# Editing a nanobody against a Caudoviricetes tail assembly chaperone

The surface this nanobody covers on its target, a Caudoviricetes tail assembly chaperone, combines helices bearing acidic and aromatic side chains, a loop near the N-terminus and an acidic C-terminal stretch. All structures and binding effects here are predictions, as none of these binders has been made or assayed.

Target: MKITKVSALSGKTNEMDLDITEDRLLAWQNAADDDPNRFVQHAFPDLTDDEREFLITGVTQEEWDATFPPEEEDMDEADWVGR

Starting nanobody: QVQLQESGGGLVQAGGSLKLSCTASGLTDSIRAMGWFRQIARKKREFVASIRILSGTTNYLDSVKGRFIISRDDAKNTLYLQMNSLKPEDTAVYYCAALSLIPGTVPPEPFNYWGQGTQVTVSS

In silico complex, binder last:
């Protein structure tokens, strides 16, 4: 099914076509706190790590690659030391 | 939300080794990546290493590659940094950091949770 999510990293709307059913998706989303199937790797053992990450956060592999490694110019010390 | 506590810092001779630990608590299911940064006094804070939680993909600062090894014990929610072949230039306060992502909220910076830091001092 096509899954649309807003990326928790970039705020962009991303879409991925996943080989899952809506019933499996809802069962995972509604899993009880003590249910081992609340973990994405247990609920979807047939998906890749990137597909599972998308289900959790809406972040794509391209967005991860753009974020890591953080080799950009140094951030202002005050901005993230004081946060 | 997320609390990080570092340990394992100290004084070591050049060429020596240290292993840093960082234990995460709180909303640890929201953690998507963890990393180590270091800072010398009023100088810039510098990325050292990171690891993605699901894939285990690692990234390293070029100057530490081959000497430092990042790893994680998922059962203990503990991040490690094995530091080998230490040099005086590695002297810094080392910070554990977490990239915590909650759907519907975009953090202003990728790493949004930080520990208090642990001092590593490498003597000549």
């Amino acid at each position: 099914m096509k899954i649309t999510k807003v990326s928790a990293l970039s705020g962009k709307t991303n879409e991925m076509d996943l080989d899952i059913t809506e019933d499996r998706l809802l069962a995972w989303q509604n899993a009880a706190d003590d249910d081992p199937n609340r973990f994405v790797q247990h609920a979807f053992p047939d998906l890749t790590d990137d597909e599972r990450e998308f289900l959790i956060t809406g972040v794509t592999q391209e967005e991860w690659d753009a974020t890591f490694p953080p080799e950009e110019e140094d951030m202002d010390e005050a901005d993230w030391v004081g946060r | 939300q997320v609390q990080l506590q570092e340990s394992g810092g100290g004084l070591v001779q050049a060429g020596g080794s240290l292993k840093l630990s960082c234990t995460a608590s709180g909303l640890t299911d929201s953690i998507r990546a963890m990393g180590w940064f270091r800072q010398i006094a009023r100088k810039k804070r510098e990325f050292v290493a990171s690891i993605r939680i699901l894939s285990g993909t690692t990234n390293y600062l070029d100057s530490v590659k081959g000497r430092f090894i990042i790893s994680r014990d998922d059962a203990k929610n503990t991040l490690y940094l094995q530091m080998n072949s230490l040099k005086p230039e590695d002297t810094a306060v080392y910070y554990c950091a977490a990239l915590s992502l909650i759907p519907g909220t975009v953090p202003p910076e990728p790493f949004n949770y930080w520990g208090q830091g642990t001092q590593v001092t490498v003597s000549s």

Numbering is sequential along each chain, not an antibody scheme. Edits are always in the binder, and each mutant is compared with the parent sequence, the best design up to that point.

## Pro107→Gln and Glu109→Gly

This CDR3 pair is predicted to be advantageous. Pro107 only grazes target Ala8, whereas Gln107 makes a backbone-to-backbone hydrogen bond with it. Glu109 has no stable partner, and Gly109 brushes target Leu9 and Thr67. A more flexible loop with one less negative charge may suit this acidic target. Both edits enter the parent sequence.

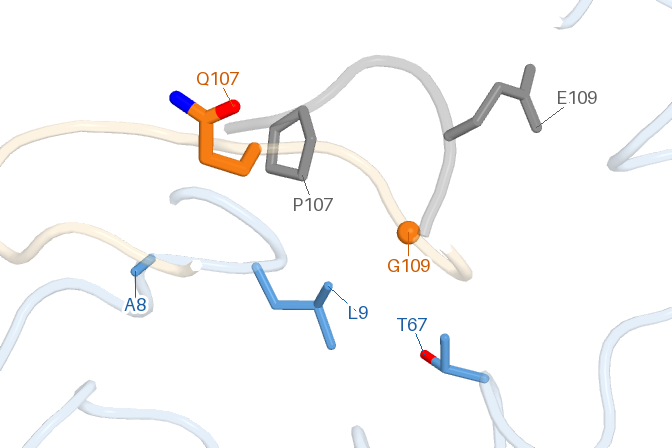
Pro107→Gln and Glu109→Gly near target Ala8, Leu9 and Thr67, with the old binder overlaid on the new pose, old side chains gray, new ones orange and target residues blue. Only one of the repeated predictions is pictured each time, with dashes for its possible hydrogen bonds; the text counts only contacts that most of the models share.

## Leu54→Ile and Phe111→Ile

Together these are predicted to be severely damaging, leaving no reliable binding mode. In the parent sequence, CDR2's Leu54 rests against target Val40, Asp49, Arg52 and Glu53, and CDR3's Phe111 against target Phe68. Isoleucine branches closer to the backbone and has no ring, so either fit could suffer.

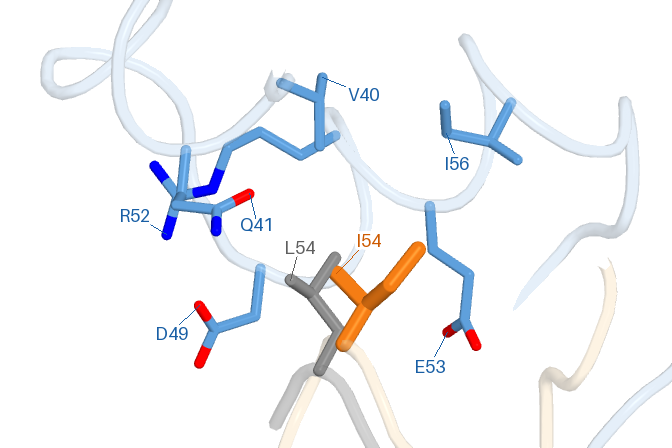
Leu54→Ile beside target Val40, Asp49, Arg52 and Glu53.

## Ala33→Pro and Ser55→Gln

The prediction is again heavily damaging, with no convincing complex. Ala33 in CDR1 lies against target Trp64 and Phe68, and Ser55 in CDR2 against target Asp49. Proline may distort the CDR1 backbone, though glutamine could also be responsible.

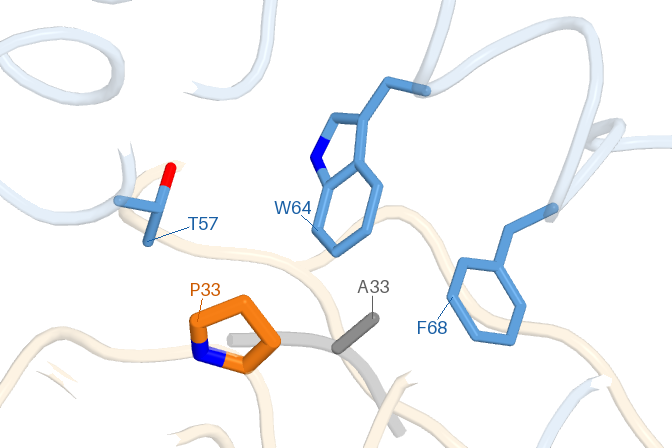
Ala33→Pro beside target Thr57, Trp64 and Phe68.

## Arg32→Glu, Ser50→Thr, Leu99→Pro and Leu101→Val

This mutant is predicted to be very damaging and cannot be placed confidently. CDR1's Arg32 forms a salt bridge with target Glu53, which glutamate would probably repel. The other edits disturb packing: Ser50 on target Phe68, Leu99 on target Trp64 and Phe68, and Leu101 on target Ala8, Leu9 and Thr57.

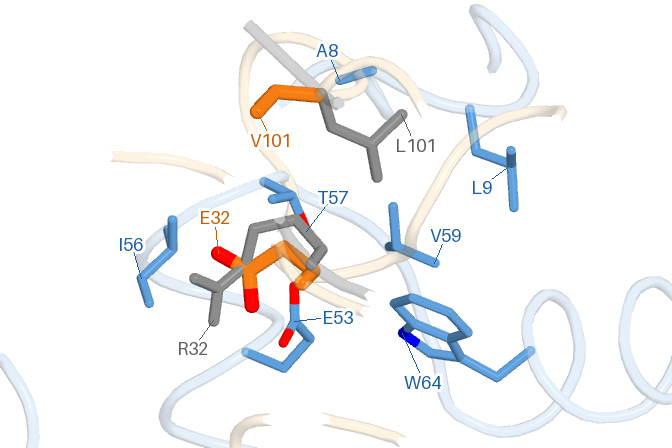
Arg32→Glu and Leu101→Val, overlaid on the earlier pose, near target Leu9, Glu53 and Thr57.

## Ser55→Ala, Ile102→Leu, Gln107→Pro and Gly109→Glu

These edits, which include reverting the first pair, are predicted to be damaging. Pro107 rests on target Leu9 but loses the hydrogen bond to Ala8, and Glu109 again finds no partner. Ala55 loosens the contact with target Asp49, while position 102 just grazes target Ala8 either way.

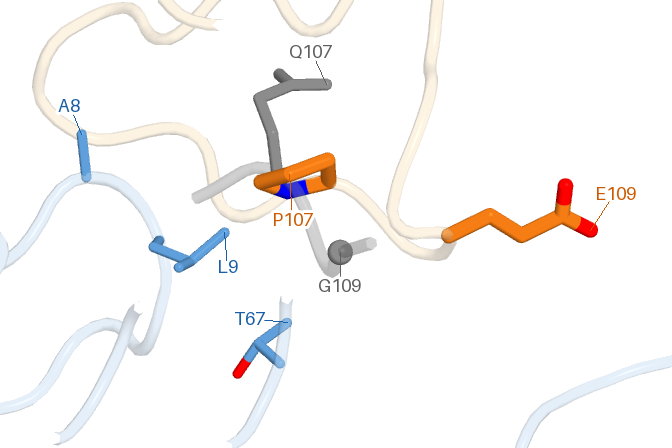
Gln107→Pro and Gly109→Glu near target Ala8, Leu9 and Thr67.

## Pro103→Val and Val106→Trp

A strongly damaging effect is predicted for this CDR3 pair, with no dependable pose. Pro103 skims target Ile56, and Val106 sits against target Gly11. Losing proline's rigidity or adding tryptophan's bulk might upset the loop.

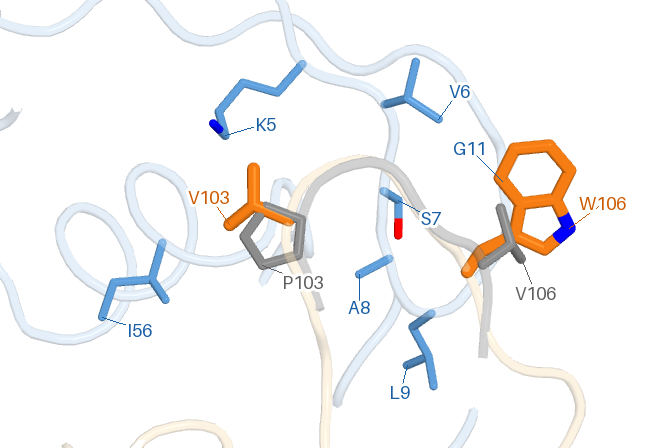
Pro103→Val and Val106→Trp near target Ala8, Leu9, Gly11 and Ile56.

## Pro108→Gly and Tyr113→Asp

These CDR3 edits are predicted to be damaging. Light contacts from Pro108 to target Leu9 and from Tyr113 to target Arg83 disappear, as does packing elsewhere on target Pro69, Pro70 and Met75. The original residues may mainly support the loop's shape.

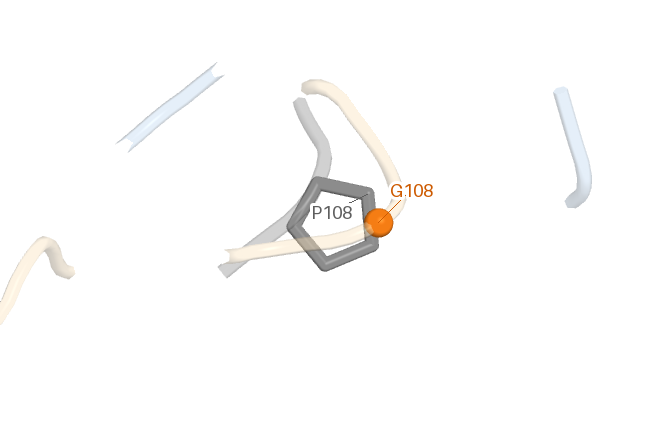
Pro108→Gly, with the old binder overlaid on the new pose and no target residue near enough to draw.

## Leu101→Val and Val106→Tyr

This combination is predicted to be damaging. The shorter Val101 keeps target Ala8 and Thr57 but loses Leu9. Yet Tyr106 extends from target Gly11 across Leu9 and Ser10, and binder Leu99 also reaches Leu9, so contacts alone do not explain the decline.

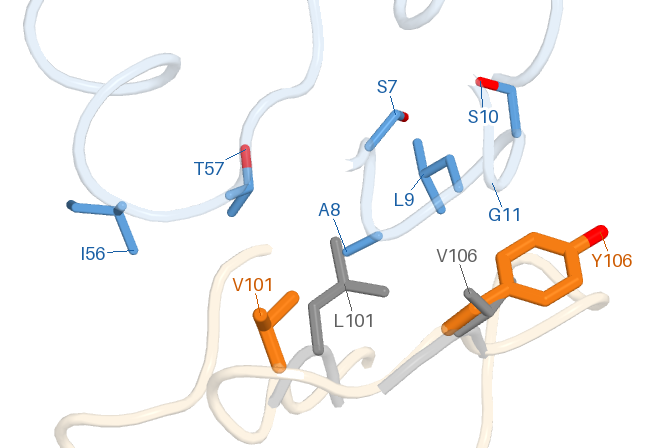
Leu101→Val and Val106→Tyr against target Ala8, Leu9, Ser10, Gly11 and Thr57.

## Ala33→Arg and Ser55→Tyr

The pair is predicted to be highly advantageous. Arg33 keeps alanine's contact with target Trp64, gives up Phe68 and forms a salt bridge with Glu71. Where serine meets only target Asp49, Tyr55 also covers Asp50 and Glu53, hydrogen-bonding to Asp50. Both longer side chains plausibly help by bringing hydrogen-bond donors to acidic groups.

The pose shifts too: framework Phe37 moves from target Pro70 to Trp80, and framework Arg45 pairs with target Glu77. This mutant becomes the parent sequence.

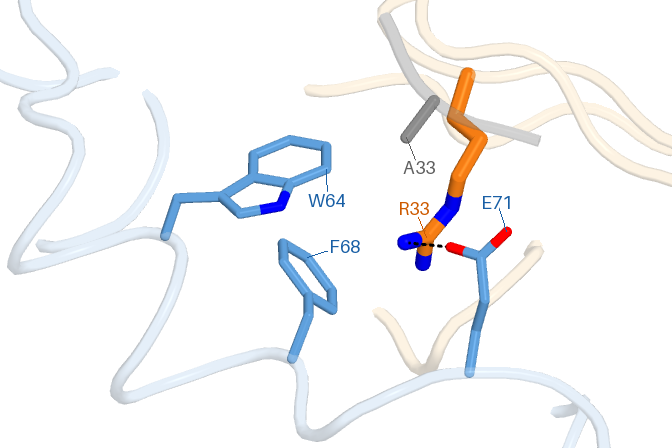
Ala33→Arg beside target Trp64, Phe68 and Glu71.

## Tyr55→Asn and Phe111→Asn

These edits are predicted to be severely damaging, and no trustworthy pose emerges. Asparagine is probably too small and polar to replace Tyr55 across the target's acidic helix, or Phe111, which now lies on target Trp80.

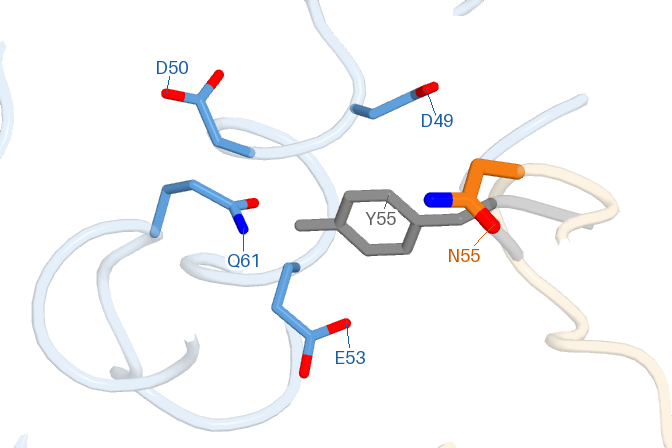
Tyr55→Asn near target Asp49, Asp50 and Glu53.

## Leu54→Phe and Tyr55→Ser

This CDR2 pair is also predicted to be very damaging, with the binding mode unresolved. Phenylalanine may crowd Leu54's niche among target Val40, Gln41, Arg52 and Glu53, while serine removes the ring that covers target Asp50 and Glu53.

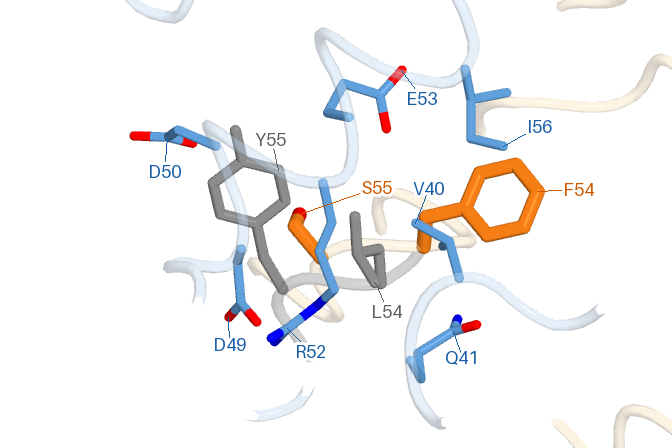
Leu54→Phe and Tyr55→Ser near target Val40, Asp50, Arg52 and Glu53.

## Arg33→Leu, Pro103→Glu, Gly109→Pro and Phe111→Tyr

The predicted effect is heavily damaging. Leu33 loses the salt bridge to target Glu71, a likely contributor, and only brushes Trp64. Glu103 lets go of target Ala8, and Tyr111 of target Trp80. Pro109 settles on target Gly82, which glycine merely grazes, without making up the loss.

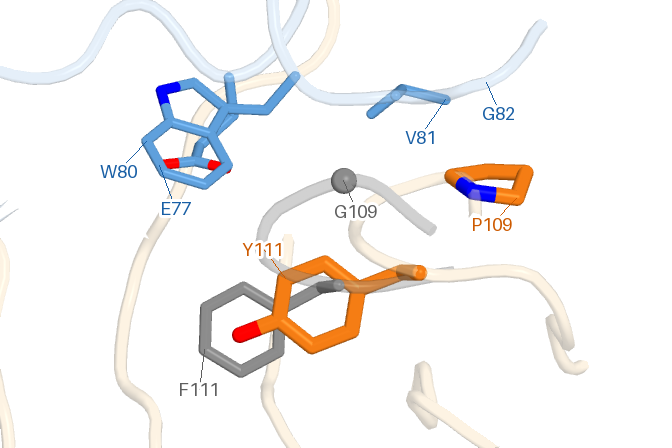
Gly109→Pro and Phe111→Tyr near target Glu77, Trp80, Val81 and Gly82.

## Arg32→Tyr, Leu99→Thr, Leu101→Gly and Phe111→Met

This set is predicted to be strongly damaging and yields no credible complex. Tyrosine cannot keep Arg32's salt bridge to target Glu53. The other edits presumably weaken hydrophobic packing: position 99 on target Trp64 and Phe68, 101 on Leu9, and 111 on Trp80.

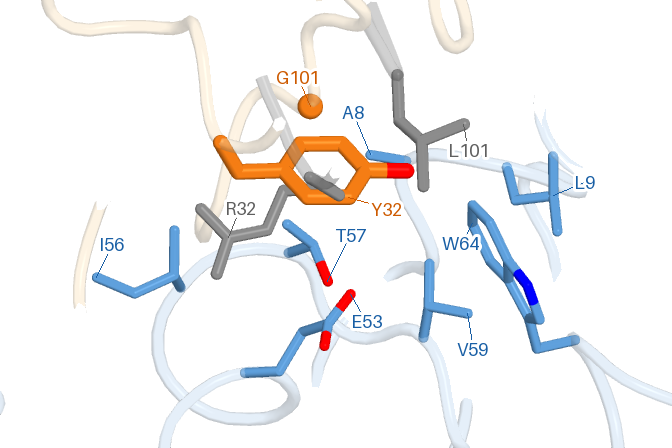
Arg32→Tyr and Leu101→Gly near target Leu9, Glu53, Ile56 and Trp64.

## Ser50→Asn and Gly109→Ser

These edits are predicted to be tolerated, leaving binding about unchanged. Asn50 in CDR2 drops serine's hydrogen bond to target Glu71, and binder Arg45 loses its salt bridge, so neither bond seems essential. Ser109, like glycine, skims target Phe68 and Arg83. The parent sequence stays as it is.

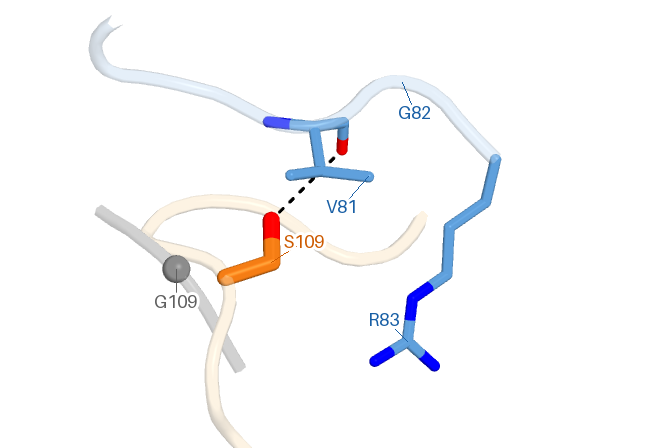
Gly109→Ser near target Val81, Gly82 and Arg83.

## Gln107→Pro, Pro108→Ser, Pro110→Leu and Phe111→Tyr

This CDR3 rewrite is predicted to be advantageous. Pro110 already rests on the target's tail, but Leu110 adds packing on target Phe68 and Pro69, plus backbone hydrogen bonds with Asp79 and Trp80. Unlike proline, it has a backbone NH to donate.

Tyr111 trades packing on target Trp80 for a backbone hydrogen bond with it, and also bonds to Glu71. The same tyrosine finds no partner in the Leu33 mutant, so its role seems to depend on its neighbors. Positions 107 and 108 touch the target only lightly, before and after. All four edits carry forward.

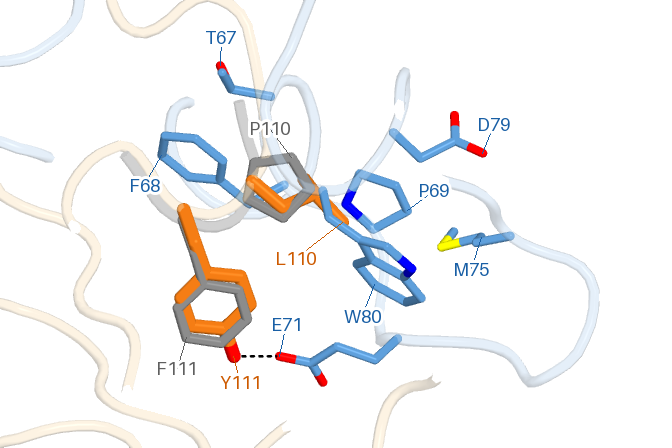
Pro110→Leu and Phe111→Tyr among target Phe68, Pro69, Glu71, Met75, Asp79 and Trp80.

## Leu54→Phe and Gly109→Ser

Combined, these are predicted to be severely damaging, with no reliable pose. Ser109 is tolerated earlier, so suspicion falls on Phe54 crowding target Val40, Gln41, Arg52 and Glu53. However, Gly109 now skims target Asp79 and Trp80 too, and serine may fit this loop less well.

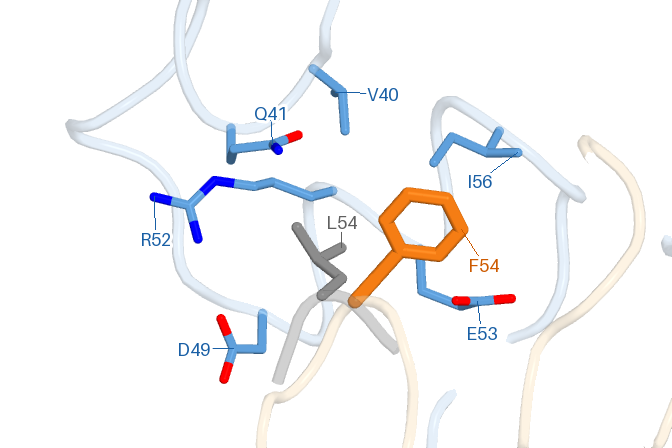
Leu54→Phe beside target Val40, Gln41, Arg52 and Glu53.

## What this target wants from a binder

The best design carries Ala33→Arg, Ser55→Tyr, Pro108→Ser, Glu109→Gly, Pro110→Leu and Phe111→Tyr, and is predicted to bind far better than the start.

Final nanobody: QVQLQESGGGLVQAGGSLKLSCTASGLTDSIRRMGWFRQIARKKREFVASIRILYGTTNYLDSVKGRFIISRDDAKNTLYLQMNSLKPEDTAVYYCAALSLIPGTVPSGLYNYWGQGTQVTVSS

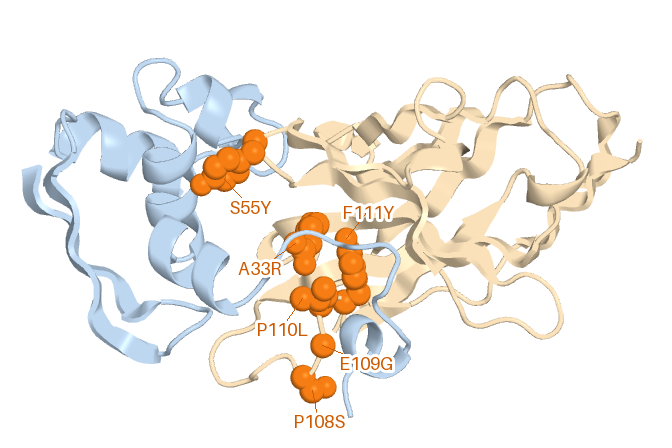
The whole final complex, with the target pale blue, the binder pale orange and side chains that differ from the start as orange spheres.

Since edits always come in groups, individual roles are inferred. The predictions favor charged or hydrogen-bonding partners for the target's acids: binder Arg32 for Glu53, Arg33 and Tyr111 for Glu71, and Tyr55 for Asp50.

They also favor leucines for packing: binder Leu54 beside target Val40, Leu99 on Trp64 and Phe68, Leu101 on Leu9 and Phe68, and Leu110 on Phe68, Met75 and Trp80. Backbone bonds from binder positions 110 and 111 hold the target's tail, while framework Phe37, Phe47 and Trp114 surround its Trp80.

The predictions argue against removing either CDR1 arginine, reshaping Leu54, shrinking Tyr55, Leu99 or Leu101, placing large rings at 106, and adding acidic side chains to CDR3.